The target is a UvrD-like helicase C-terminal domain-containing protein from Acidimicrobiales.

Target sequence: MTDEQSEKLDGLAEVVRSELDAVGAGNLAVIAADSQAEDIEGALERAGVEFGRPTRRGLDARVTVVPVGLVKGLEVDGAIVVEPARILREQAQGMRALYVALTRATKRVAVVHVEPLPAALCD

Starting nanobody, numbered sequentially along the chain: EVQLVESGGGLVQPGGSLTLSCAASGFTVSNALVAWYRQAPGKKRELVAFIARRGLTSYMDSVKGRFTISRDNAKNSVYLQMNSLRAEDTAVYYCAAVIPELDEDSWGQGTLVTVSS

A model of the two together, with the target as the first chain:
Amino acid sequence: MTDEQSEKLDGLAEVVRSELDAVGAGNLAVIAADSQAEDIEGALERAGVEFGRPTRRGLDARVTVVPVGLVKGLEVDGAIVVEPARILREQAQGMRALYVALTRATKRVAVVHVEPLPAALCD
Amino acid sequence: EVQLVESGGGLVQPGGSLTLSCAASGFTVSNALVAWYRQAPGKKRELVAFIARRGLTSYMDSVKGRFTISRDNAKNSVYLQMNSLRAEDTAVYYCAAVIPELDEDSWGQGTLVTVSS
């Protein structure tokens, strides 16, 4: 993960905190392309957000980072879908994977994008 | 039978606007994930925008602020409003849907948008 990608993902913690407030006592899944899950875990650790991973018995934590390949059958109160364009590009049957990710939550769904650096800064 | 029929493509000058329509039949658009893709000659097909069941929308970075996806449930249709068009927006635009009752994505035949002076 580059320093730029790490910095862009650091804003995710604020979205997680906001969505946790919105679901109240419920739980929240942070769903991303399989290849991105570790980077998201790193960003949440750096921000001091407690999270878990999916277990065979389901979700034990208030916030769980879920690779999109493991999201089928999951039900949560809220979901944050990270970078849907990456899911569409990287996953087999990417549109269906995205559909499944967007339909896991019973109360709230949010989408987070990682924006590229402005062109003036990149040159 | 599930069908998606795109319309509204055409020739437009840079800076101009077009509205693309995707008329759906055989399913209810509000129950689906509907997306616009585009494919320019010699390039891979790329996502432009999508609208999900609850109206959540998302756009590729290069079209944010210029394009708007919307849904009209009464007409069972999805639209792409394209403003401030540029030459690089020239492509065949496809409407696609994920329908919960089907195992495969449904695709329209496409509508050509040409942006040229």
């Amino acid at each position: 993960m580059t320093d730029e990608q790490s910095e862009k993902l650091d804003g995710l913690a604020e979205v997680v905190r906001s969505e946790l407030d919105a679901v109240g006592a419920g739980n929240l899944a942070v769903i991303a392309a399989d290849s991105q899950a570790e980077d998201i875990e790193g960003a949440l650790e750096r921000a001091g957000v407690e999270f878990g991973r999916p277990t065979r018995r389901g979700l034990d934590a208030r916030v769980t980072v879920v690779p999109v390949g493991l999201v089928k059958g999951l039900e949560v109160d809220g979901a944050i879908v990270v970078e849907p364009a990456r899911i569409l590009r990287e996953q087999a049957q990417g549109m269906r994977a995205l559909y499944v990710a967007l339909t896991r939550a019973t109360k709230r769904v949010a989408v987070v994008h990682v924006e590229p650096l402005p062109a003036a800064l990149c040159d | 039978e599930v069908q998606l029929v795109e319309s509204g493509g055409g020739l437009v000058q840079p800076g101009g606007s077009l509205t693309l329509s995707c008329a759906a039949s055989g399913f209810t658009v509000s129950n689906a994930l509907v997306a616009w893709y585009r494919q320019a000659p010699g390039k891979k097909r790329e996502l432009v925008a999508f609208i999900a069941r609850r109206g959540l929308t998302s756009y590729m970075d290069s079209v944010k602020g210029r394009f708007t996806i919307s849904r009209d449930n009464a007409k069972n249709s999805v639209y792409l409003q394209m403003n401030s068009l540029r030459a690089e927006d020239t492509a065949v635009y496809y409407c696609a849907a994920v329908i919960p009752e089907l195992d495969e994505d449904s695709w329209g035949q496409g509508t050509l948008v040409t942006v040229s002076s």

All structures and binding effects described here are computed, not measured.

## Variant 1: Leu33Val

Leu33Val, in CDR1, is predicted to be damaging, so the starting design remains the reference, the best design so far. Leu33 lies against Leu98 and Tyr99 on a target helix. Valine is a carbon shorter and may not reach them, although the variant has no reliable bound model in which to check this.

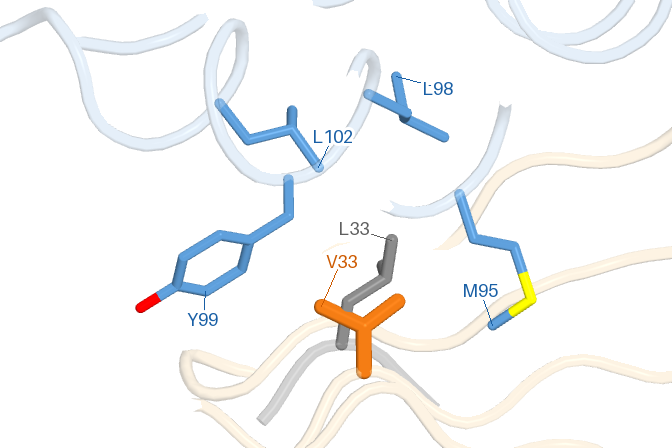
Leu33Val near target Met95, Leu98, Tyr99 and Leu102, with the old side chain gray, the new one orange and the target's residues blue. In every panel, a dashed line is a polar contact in that particular model; the description keeps to bonds found in a majority of the models.

## Variant 2: Val98Met

In CDR3, Val98Met is predicted to be tolerated, but brings no gain and is not kept. Val98 sits against target Met95, Arg96 and Tyr99. A flexible methionine could plausibly cover the same patch, but the variant's placement is too uncertain to assign it contacts.

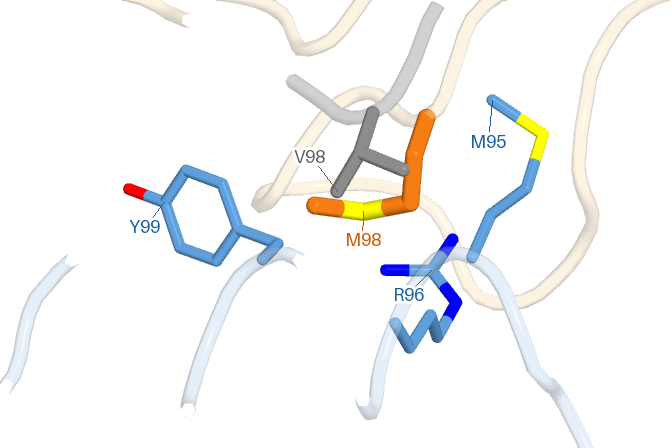
Val98Met beside target Met95, Arg96 and Tyr99.

## Variant 3: Leu56Ile

With Leu56Ile in CDR2, the modelled interaction gets stronger, and this variant becomes the reference. Leucine touches Val111 on a target strand, whereas isoleucine meets nearby Val109. Branching closer to the backbone may fit this hydrophobic surface better. The gain comes even though binder Arg53 loses contact with target Tyr99.

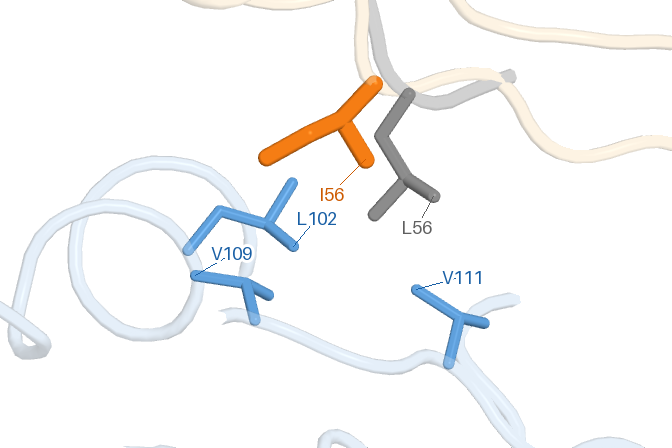
Leu56Ile with target Leu102, Val109 and Val111.

## Variant 4: Phe50Gln

Phe50Gln is predicted to be severely damaging and is dropped. In the reference, this CDR2 ring nestles among target Pro84, Leu98 and Leu102. The variant cannot be placed with confidence, but a polar amide would probably find few hydrogen-bond partners among those nonpolar side chains.

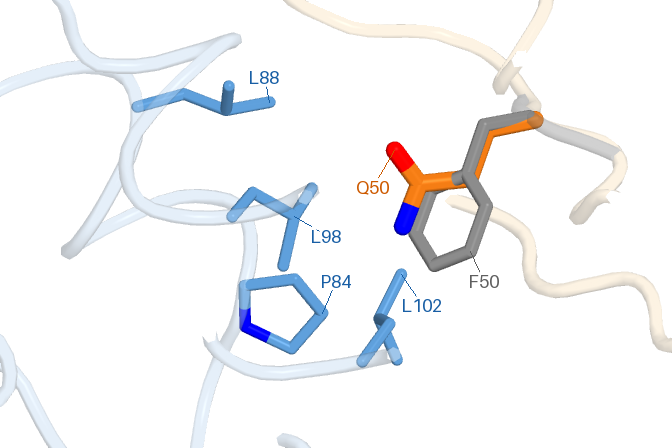
Phe50Gln laid onto the reference pose, with target Pro84, Leu88, Leu98 and Leu102.

## Variant 5: Ser58Glu + Glu104Ser + Asp105Thr

The modelled interaction gets much weaker with Ser58Glu + Glu104Ser + Asp105Thr, and the reference stands. Beforehand, Ser58 in CDR2 only grazes target Pro84, Val111 and His113. In CDR3, Glu104 brushes target Arg96 and Asp105 rests on target Met95. A charge beside proline and valine could be costly, as could removing acids near an arginine, but with simultaneous changes and no dependable pose the cause stays open.

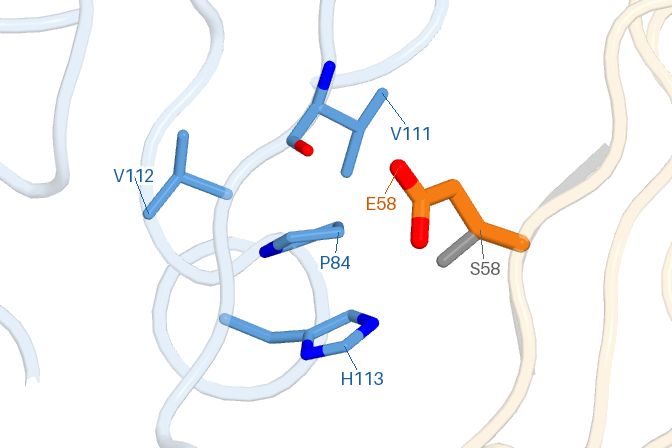
Ser58Glu laid onto the reference pose, with target Pro84, Val111, Val112 and His113.

## Variant 6: Phe50Leu

Phe50Leu is predicted to be damaging and is not carried forward. Leucine keeps the contact with target Leu98 and picks up Leu88, but gives up target Pro84 and Leu102. Binder Asp105 also leaves target Met95. The penalty is milder than with glutamine, suggesting that hydrophobicity helps here and that the breadth of the ring matters too.

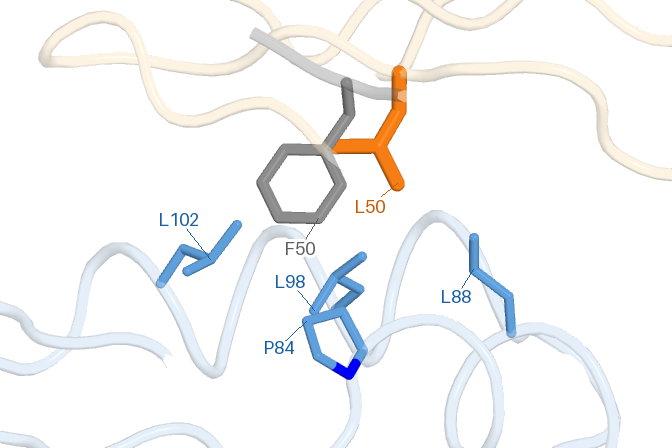
Phe50Leu among target Pro84, Leu88, Leu98 and Leu102.

## Variant 7: Val98Tyr + Ile99Thr + Leu102Tyr

The CDR3 combination Val98Tyr + Ile99Thr + Leu102Tyr is predicted to be highly advantageous, and all three mutations enter the reference. Tyr98 meets target Met95, Arg96 and Tyr99, as valine does. Binder Thr99 and Tyr102 make no lasting contact, so the old isoleucine's light touch and the old leucine's backbone hydrogen bond, both to target Arg96, disappear.

Elsewhere, binder Leu33 gains target Met95, Arg53 regains target Tyr99, and Asp61 approaches the like charge of target Glu115. Binder Tyr37 leaves target Met95, and Asp103 loses its backbone hydrogen bond to target Arg96. The broader packing surface of Tyr98 is an attractive explanation, but no variant isolates that mutation.

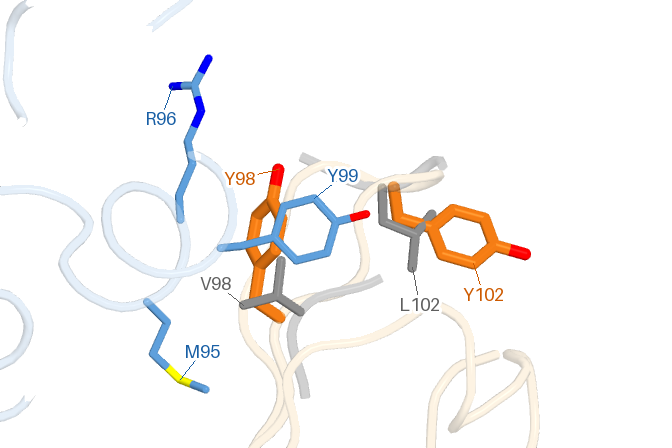
Val98Tyr and Leu102Tyr with target Met95, Arg96 and Tyr99.

## Variant 8: Tyr98Arg

Tyr98Arg makes the modelled interaction far weaker, so tyrosine stays. No trustworthy pose emerges. The mutation removes the ring from target Met95, Arg96 and Tyr99 and would put a positive charge near that arginine, so lost packing and repulsion may both contribute.

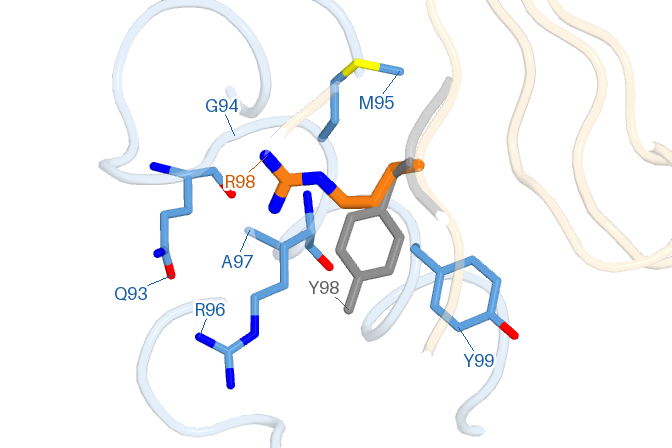
Tyr98Arg laid onto the reference pose, with target residues including Met95, Arg96 and Tyr99.

## Variant 9: Ser58Tyr

Ser58Tyr is predicted to be advantageous and joins the reference. Where serine only skims target Pro84 and Val111, tyrosine packs against both and against His113, to which it also hydrogen-bonds. The neighbouring framework engages as well: binder Met60 meets target Ala85, and Asp61 gains packing and a hydrogen bond with target His113. The ring appears to fill space that serine leaves empty.

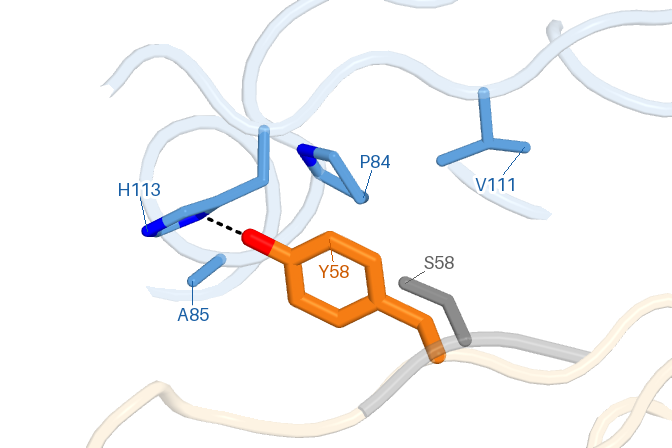
Ser58Tyr with target Pro84, Ala85, Val111 and His113.

## Variant 10: Ala96Tyr

At the base of CDR3, Ala96Tyr is predicted to be very damaging, and alanine is retained. Either side chain touches target Met95, but the surroundings rearrange. Binder Tyr37 gains target Met95, while Tyr58 gains target Ala85 and loses its hydrogen bond to His113. Binder Leu47 and Met60 both come off target Ala85. The likely reading is that there is too little room for a ring, which disturbs the fit further away.

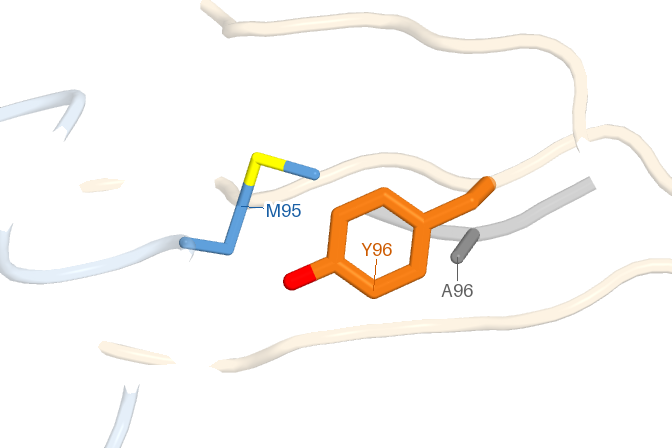
Ala96Tyr beside target Met95.

## Variant 11: Arg54His + Pro100Val + Asp103Trp

With Arg54His + Pro100Val + Asp103Trp, the modelled interaction gets much weaker, and none is kept. In CDR2, Arg54 hydrogen-bonds to the backbone of target Ala105, whereas histidine finds no stable partner. In CDR3, valine preserves proline's contact with target Tyr99, and tryptophan still touches target Arg96 but cannot replace aspartate's salt bridge. Binder Arg53 and Met60 also lose target Tyr99 and Ala85, respectively. The missing polar links are plausible causes, though the mutations' effects cannot be separated.

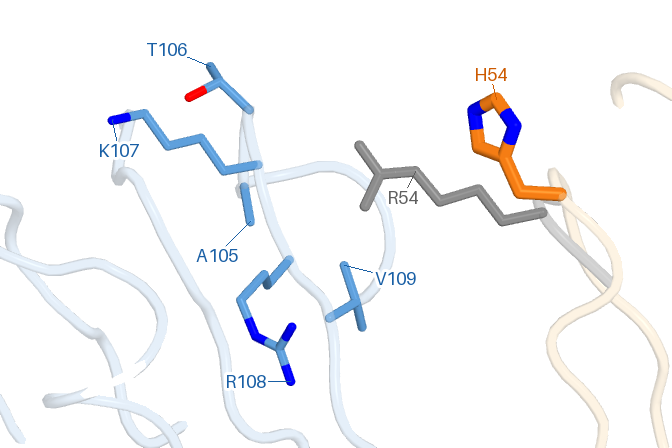
Arg54His with target Ala105, Thr106, Lys107, Arg108 and Val109.

## Variant 12: Tyr98Glu

Tyr98Glu is predicted to be strongly damaging, leaving the reference unchanged. One might expect glutamate to pair with target Arg96, but no convincing bound arrangement appears. Since both charges fare badly while methionine can stand in for valine, the patch formed by target Met95, Arg96 and Tyr99 seems to favor uncharged packing.

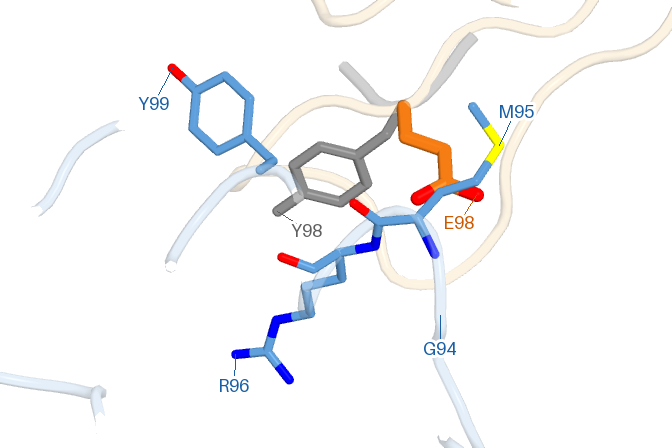
Tyr98Glu laid onto the reference pose, with target Gly94, Met95, Arg96 and Tyr99.

## Variant 13: Leu33Ile + Ile56Leu + Tyr58Phe

Leu33Ile + Ile56Leu + Tyr58Phe weakens the modelled interaction and is set aside. Ile33 keeps target Met95, Leu98 and Tyr99. Leu56 holds target Leu102 but trades Val109 for Val111. Phe58 packs as tyrosine does, yet lacks the hydroxyl to hydrogen-bond with target His113. Binder Asp61 also lets go of that histidine, and Arg54 loses its bond to the backbone of target Ala105. Both the reversal at 56 and the missing hydroxyl may contribute, in unknown shares.

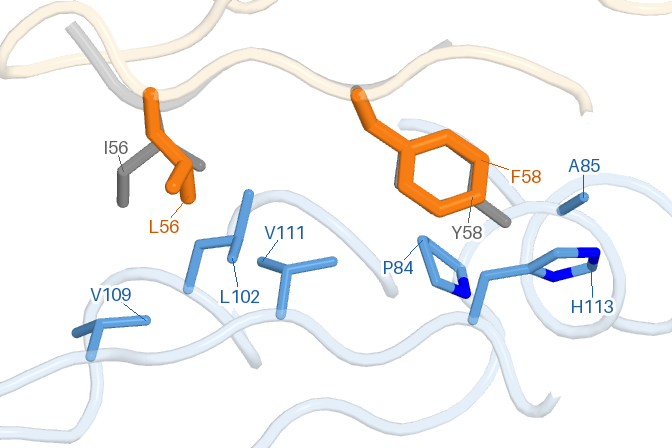
Tyr58Phe and Ile56Leu with target Pro84, Ala85, Leu102, Val109, Val111 and His113.

## Variant 14: Asn31Phe + Leu33Tyr + Pro100Leu

Together, Asn31Phe + Leu33Tyr + Pro100Leu are predicted to be severely damaging and are discarded. In the reference all three positions border target Tyr99, Asn31 only faintly, and Leu33 also meets target Met95 and Leu98. Larger side chains may crowd this helix, but without a credible pose that is conjecture, and no single mutation can be blamed.

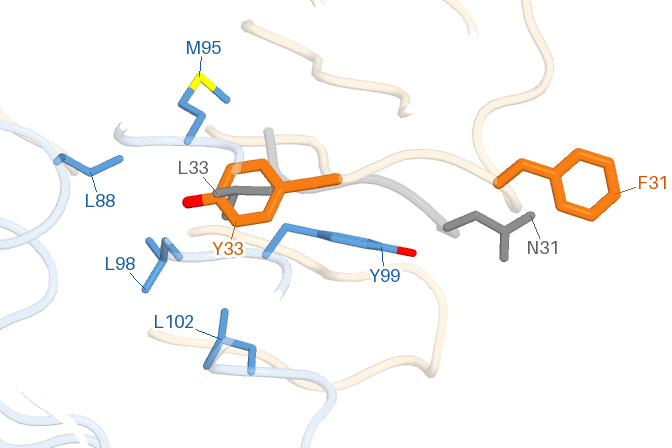
Leu33Tyr and Asn31Phe with target Leu88, Met95, Leu98, Tyr99 and Leu102.

## Variant 15: Pro100Glu

Pro100Glu leaves the modelled interaction about the same, so the reference keeps proline. Glutamate maintains the contact with target Tyr99, although binder Asp103 no longer packs against target Arg96. This CDR3 position may be exposed enough for the side chain's carbons to touch the ring while its charge stays in water.

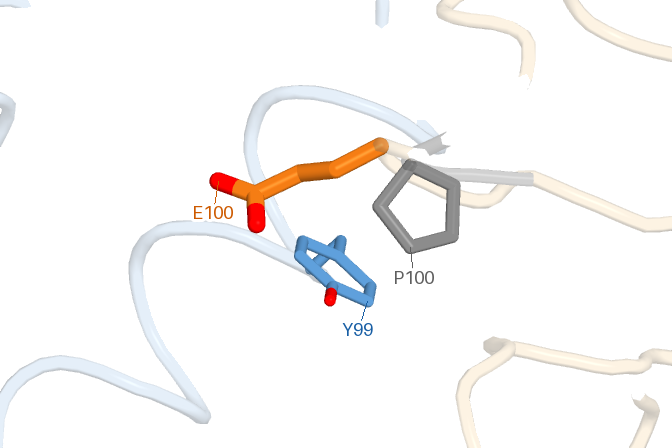
Pro100Glu beside target Tyr99.

## Variant 16: Leu33Trp

The modelled interaction gets far weaker with Leu33Trp, which is not adopted. Tryptophan keeps target Met95, Leu98 and Tyr99, adds target Leu102 and hydrogen-bonds to target Asp123. However, the pose shifts. Binder Ala35 reaches target Met95, Tyr37 bonds to the backbone of target Leu88, and Tyr58 meets target Ala85, while Phe50 loses target Pro84, Leu98 and Leu102. The indole seems to win its contacts by displacing Phe50, a poor exchange.

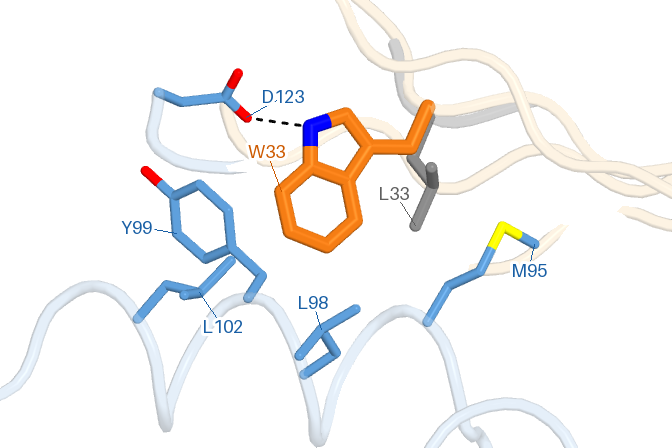
Leu33Trp with the old binder laid onto the new pose, showing target Met95, Leu98, Tyr99, Leu102 and Asp123.

## The final design and what the target favors

The best design is variant 9, which carries Leu56Ile + Ser58Tyr + Val98Tyr + Ile99Thr + Leu102Tyr. Its interface is modelled with confidence, and its predicted interaction is much stronger than that of the start.

Final sequence: EVQLVESGGGLVQPGGSLTLSCAASGFTVSNALVAWYRQAPGKKRELVAFIARRGITYYMDSVKGRFTISRDNAKNSVYLQMNSLRAEDTAVYYCAAYTPEYDEDSWGQGTLVTVSS

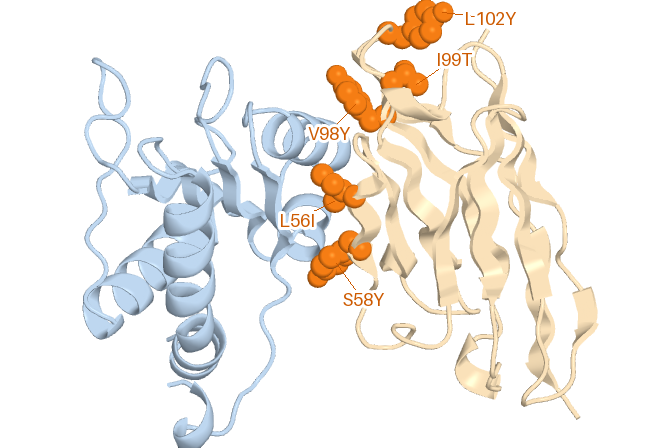
The whole final complex, with the target pale blue, the binder pale orange and side chains that differ from the start as orange spheres.

The predictions favor closely fitted, largely hydrophobic packing on the target's helical face at Met95, Leu98, Tyr99 and Leu102. On the binder, that means leucine at 33, phenylalanine at 50, a small residue at 96 and an uncharged one at 98, best as tyrosine in the company of Thr99 and Tyr102. Toward target Val109, Val111 and His113, they favor isoleucine at 56 and, at 58, a tyrosine that both packs and hydrogen-bonds.

The polar links from binder Arg54, Asp61 and Asp103 look worth preserving, though none is tested alone, while position 100 accepts glutamate as well as proline. The predictions argue against charge at 98, loss of the ring at 50, a shorter side chain at 33, and bulky aromatics at 33 or 96, where added size can cost good contacts elsewhere.